Target, small ribosomal subunit protein uS17 (possibly one domain of it): MELKGRVVSTKMQKTAVVEVQHLVSHPFYKKRIRQRKKFKAHDPFGVKVGDMVKLGNTKPLSRDKHFVIEEIVKK
Starting binder, a 78-residue minibinder: SEFMSEAEFLYLEIFETIGEINDLRDRGASKRAIRRTERRLARLFLQFLRANGKADKKIADRMRELGMDVDALIRQYQ

No measurement of binding underlies this note; every structure and every effect described is a computed prediction. Each mutant was built from the best design so far and compared with it.

The site on uS17 combined strand residues, among them K4, R6, V20, Q21, H22, R34, K37, F39, N57 and F67, with loop residues M1, E2, L3 and P60 to H66. It offered greasy patches beside several basic side chains. In the starting model, the binder's N-terminal loop (E2, F3, M4) ran along R6, V20 to L23 and R34. Helix 1 supplied most of the rest: L12 and F15 covered hydrophobic residues, E13 paired with K37, E16 reached H66, and D23 and R27 lay near D64 and R63.

**Mutant 1: G19E/D61E**

The edits G19E, in helix 1, and D61E, in helix 3, gave a mutant that scored below the best design so far. G19 had only grazed target H66, and D61 had no steady contact with uS17. Neither new glutamate was placed reliably in the model, so the contacts do not explain the drop or divide it between the edits.

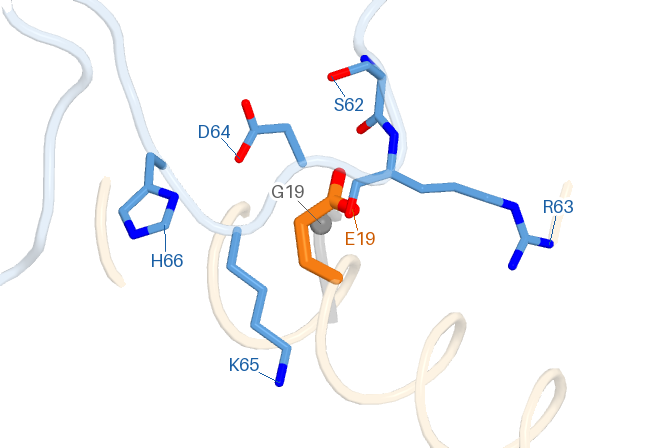
G19E, drawn with target residues S62, R63, D64, K65 and H66 (old side chain gray, new one orange, target blue). Throughout, dashed lines are the polar contacts of just the one model drawn; the text counts only contacts that most of the models share.

**Mutant 2: F9S/E16R**

Together, F9S and E16R in helix 1 were predicted to be damaging. F9 had rested on target V20, H22 and K37, while E16 had touched F39 and F67 and hydrogen-bonded to H66. Neither replacement had a dependable position. A small polar serine offers less hydrophobic surface, and arginine brings positive charge near K37; either change may have contributed.

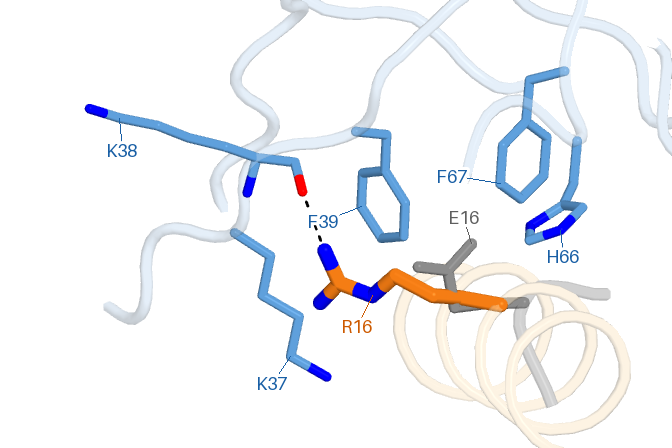
E16R, drawn with target residues K37, K38, F39, H66 and F67.

**Mutant 3: M4F**

The single edit M4F, in the N-terminal loop, was expected to reduce affinity. F4 kept the backbone pairing with target Q21 and the contact with V20, and added L3 and K4. Elsewhere, however, the binder lost the E2 salt bridge to R6 and D23's bond to the backbone of D64. The bulkier, rigid ring may have been harder to accommodate.

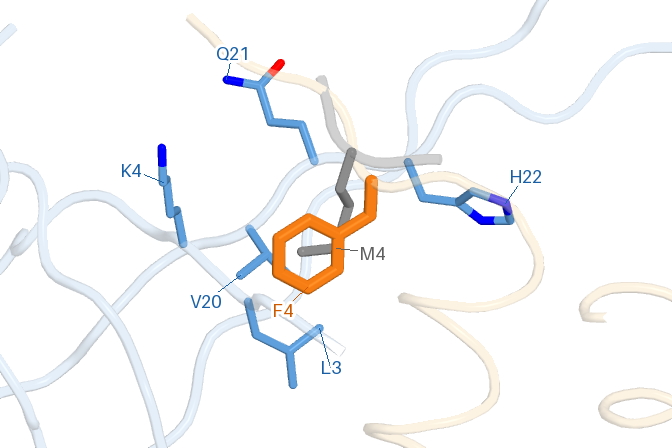
M4F, drawn with target residues L3, K4, V20, Q21 and H22.

**Mutant 4: F15L/E16K**

With F15L and E16K, both in helix 1, computed binding went down. L15 still touched target N57 and F67, as F15 had. K16 stayed against F39 and F67 but lost the hydrogen bond to H66 and sat close to K37. That like-charge approach is a plausible cost, though the pairing leaves the share of F15L unknown.

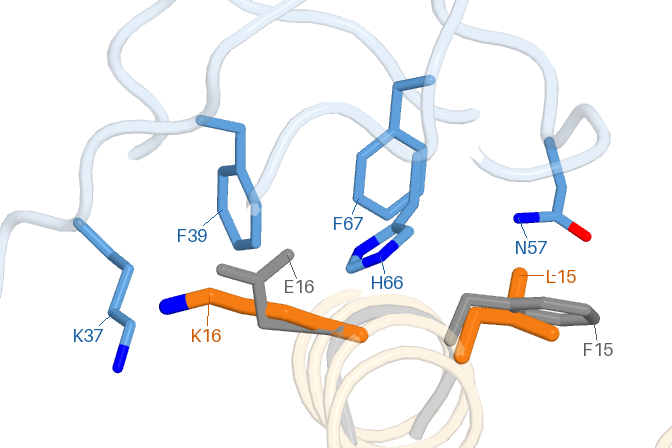
E16K and F15L, drawn with target residues K37, F39, N57, H66 and F67.

**Mutant 5: E13M**

E13M, a lone edit in helix 1, scored above the best design so far and was carried forward in its place. E13 had formed a salt bridge with target K37. M13 gave that up, yet still lay along K37 and also reached F39. The likely reason is that hydrophobic contact with F39 was worth more here than the charge pair.

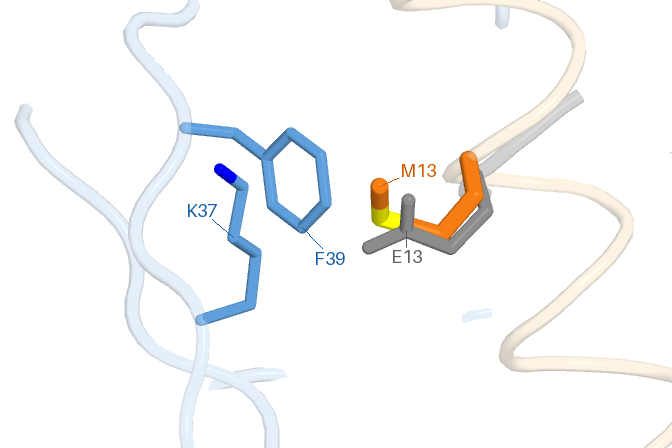
E13M, drawn with target residues K37 and F39.

**Mutant 6: G19Q/F48L**

G19Q in helix 1 and F48L in helix 2 were together predicted to destabilize the complex by a large margin. Before the edits, G19 made slight contact with target P60 and H66, and F48 rested on M1. Neither new side chain was placed with confidence. The contacts therefore cannot say which edit mattered more, or why the loss was so large.

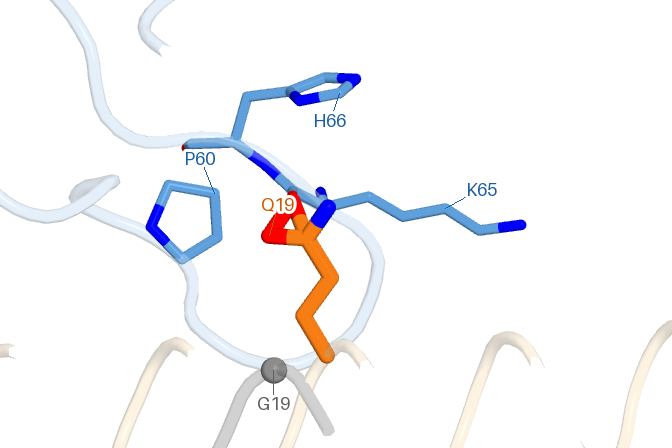
G19Q, drawn with target residues P60, K65 and H66.

**Mutant 7: E16D/R27Y**

The helix 1 edits E16D and R27Y were jointly predicted to be advantageous, and both were kept in the new best design. D16 held its predecessor's contacts with target F39, F67 and H66, and its own backbone also hydrogen-bonded to H66. R27 had lain against R63 despite their like charges; Y27 kept the contact without the repulsion, which may have helped.

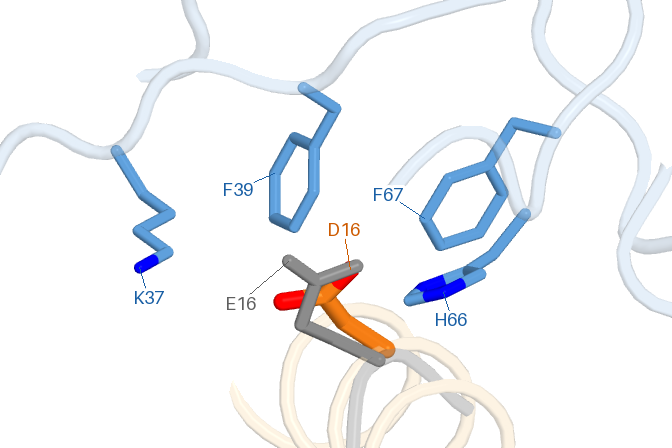
E16D, drawn with target residues K37, F39, H66 and F67.

**Mutant 8: M4F/Y27L**

M4F, now tried alongside Y27L in helix 1, scored far below the best design so far. F4 kept target V20 and the backbone pairing with Q21 but exchanged L3 for K4. L27 still touched R63. Leucine lacks tyrosine's aromatic ring and hydroxyl, which may have weakened that contact, but the pair does not separate the two effects.

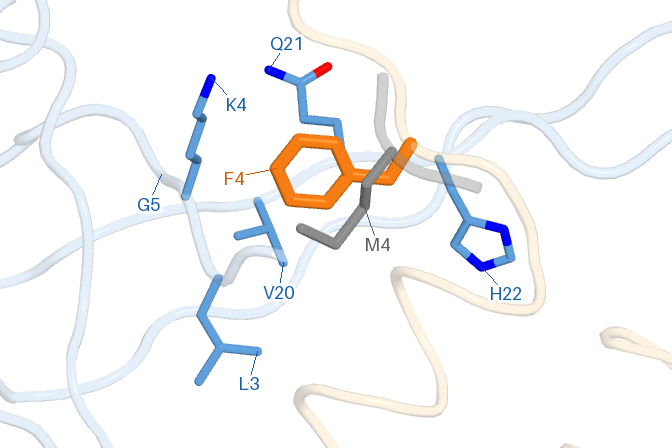
M4F, drawn with target residues L3, K4, G5, V20, Q21 and H22.

**Mutant 9: L12A/D16E**

In helix 1, L12A and the reversal D16E were expected to reduce affinity. L12 had spanned target L3, V20, F39 and F67; A12 reached only L3 and F39. E16 kept a hydrogen bond to H66 but lost the backbone bond there and the contact with F67. Less buried hydrophobic surface at position 12 is a likely part of the cost, though D16E may have added to it.

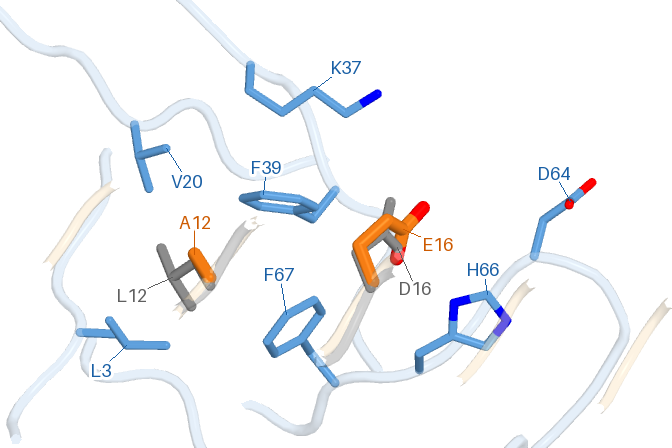
L12A and D16E, drawn with target residues L3, V20, K37, F39, D64, H66 and F67.

**Mutant 10: M4L/F15M**

For M4L in the loop and F15M in helix 1, computed binding went up, and this mutant became the best design so far. L4 retained target L3, V20 and the backbone pairing with Q21, and its backbone gained a bond to H22. M15 covered N57 and F67 just as F15 had. Both new side chains stayed hydrophobic, in keeping with their surroundings, but the gain belongs to the pair.

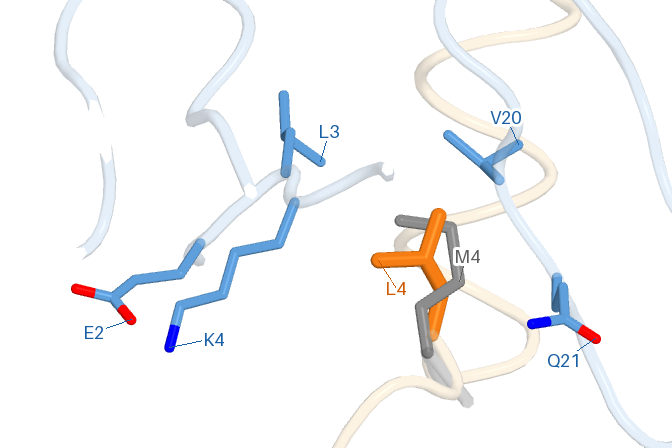
M4L, drawn with target residues E2, L3, K4, V20 and Q21.

**Mutant 11: D23Q**

D23Q, the only edit here, was predicted to be severely damaging. D23, in helix 1, had hydrogen-bonded to target H66 and to the backbone of D64 while lying against R63. Q23 kept H66 and R63 and exchanged the D64 bond for bonds to the backbone of S62 and R63. With so many contacts preserved, losing the negative charge beside basic R63 is a possible reason, not a full account.

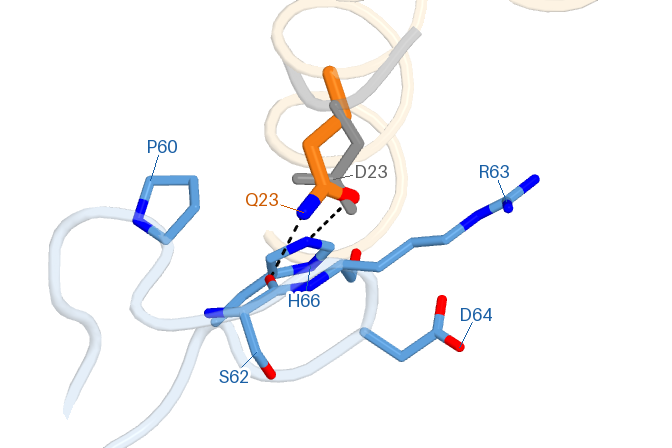
D23Q, drawn with target residues P60, S62, R63, D64 and H66.

**Mutant 12: F3H/F9W**

F3H in the loop and F9W in helix 1 were tolerated together, with a predicted effect close to nil, and were not carried forward. H3 lost target H22 but hydrogen-bonded to Q21 and R34. W9 kept all of F9's contacts and extended to Q21 and R36. The added contacts brought no net benefit, perhaps because gains and losses offset one another.

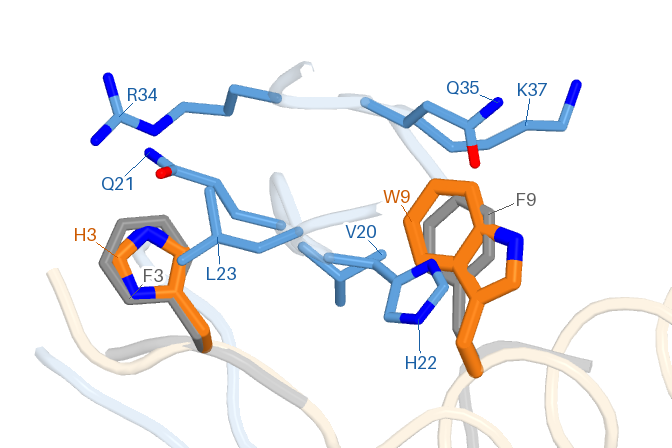
F9W and F3H, drawn with target residues V20, Q21, H22, L23, R34, Q35 and K37.

**Mutant 13: F3H/A7R**

F3H, this time with A7R in helix 1, gave a mutant that scored below the best design so far. H3 touched target Q21 and L23 and bonded to R34, but made no contact with H22. A7 had no steady target contact, and R7 only grazed M1. R7 thus added a charged side chain with little to hold it, though the contacts do not settle which edit was responsible.

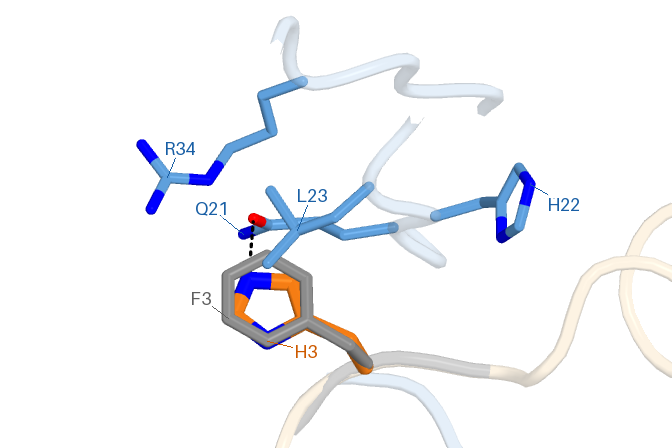
F3H, drawn with target residues Q21, H22, L23 and R34.

**Mutant 14: E8Q/E20Q**

E8Q and E20Q, both in helix 1, left computed binding essentially unchanged, and the best design so far stood. Q8 repeated E8's contacts with target M1 and L3 and its bond to the backbone of E2. Q20, like E20, made slight contact with H66. Neither negative charge appeared necessary, as glutamine is similar in size and still polar.

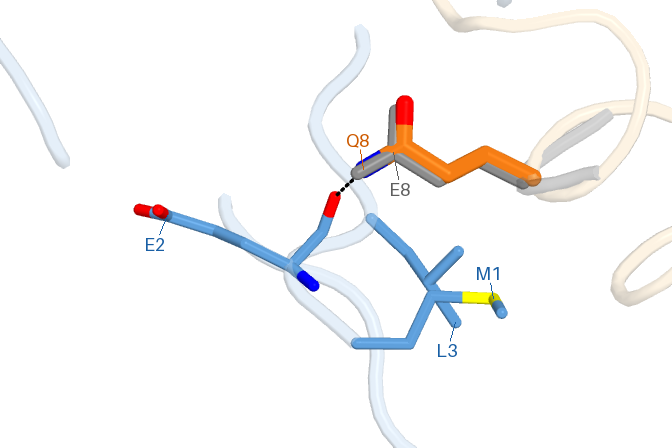
E8Q, drawn with target residues M1, E2 and L3.

**Mutant 15: Y11F/D16P**

The helix 1 pair Y11F and D16P was predicted to destabilize the complex strongly. Y11 had rested on target M1 and L3, and D16 had engaged F39, F67 and H66; neither replacement was reliably placed. Proline is a poor fit within a helix and has no acidic group, so D16P is the more likely source of harm, but the pair was not separated.

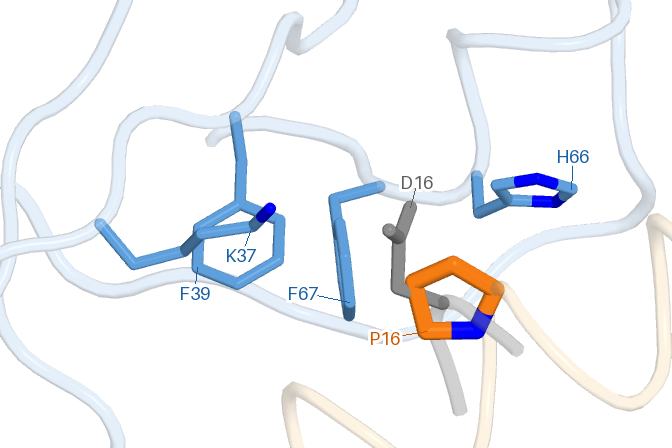
D16P, drawn with target residues K37, F39, H66 and F67.

**Mutant 16: E8Q**

On its own, E8Q was again predicted to be neutral, and it was not adopted. Q8 kept target M1, L3 and the bond to the backbone of E2. L4 of the binder lost its contact with L3, without a visible penalty. A side chain that is polar but uncharged seemed sufficient at position 8.

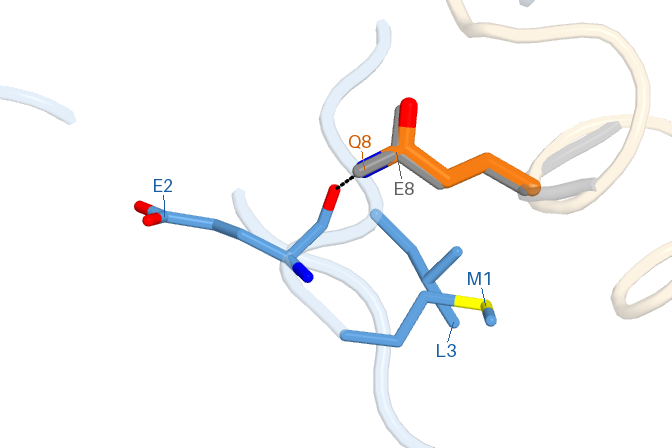
E8Q alone, drawn with target residues M1, E2 and L3.

**Mutant 17: E2Q/F3P**

E2Q and F3P, neighbors in the N-terminal loop, were expected to reduce affinity. Q2 lost the salt bridge to target R6 and found no steady contact in exchange. P3 still touched Q21, H22, L23 and R34, but nearby L4 lost its contact with L3 and its backbone bond to H22. Removing the charge opposite R6 probably contributed; the role of F3P remains open.

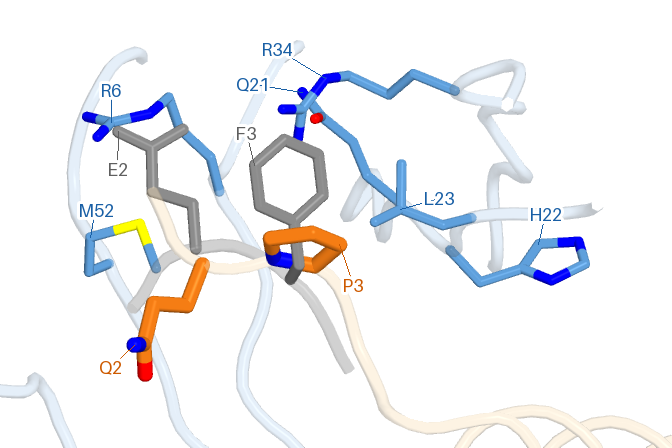
F3P and E2Q, drawn with target residues R6, Q21, H22, L23, R34 and M52.

**The resulting design**

The best design overall was the one reached with M4L/F15M. It differed from the start by M4L, E13M, F15M, E16D and R27Y, and scored far above it. Its interface was modelled with confidence, but whether it binds is unknown.

Final binder: SEFLSEAEFLYLMIMDTIGEINDLRDYGASKRAIRRTERRLARLFLQFLRANGKADKKIADRMRELGMDVDALIRQYQ

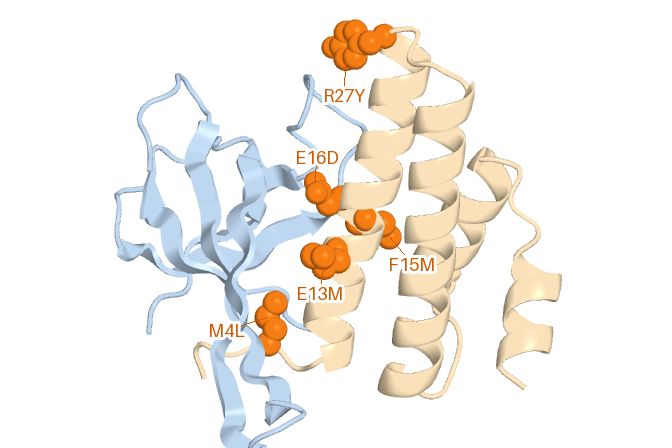
The whole final complex, with the target in pale blue, the binder in pale orange and the side chains that differ from the start as orange spheres.

**What this target wants from a binder**

The predictions favor a hydrophobic stripe along helix 1. Methionine at 13, against K37 and F39, has the clearest support, having been tested alone. Leucine at 12 suits the patch formed by L3, V20, F39 and F67, and methionine at 15 suits N57 and F67, though both were judged only in pairs. At position 9, a large aromatic side chain is the safer choice. At loop position 4, leucine or methionine is preferred to phenylalanine, which did worse alone and in a pair.

Acidic side chains appear useful at particular points. Aspartate at 23 is strongly favored, since glutamine alone cost a great deal. Aspartate at 16 looks best near H66, while basic residues and proline there accompanied losses, always alongside another edit. Glutamate at 2 is worth keeping opposite R6. Charge is not needed everywhere: glutamine served equally well at 8.

Tyrosine at 27 is a reasonable partner for R63, avoiding the like charge of arginine. Phenylalanine at 3 is a sound default, as histidine gave mixed results. Larger side chains at glycine 19 are best avoided, with the caution that both were tried in pairs and their contacts were unclear.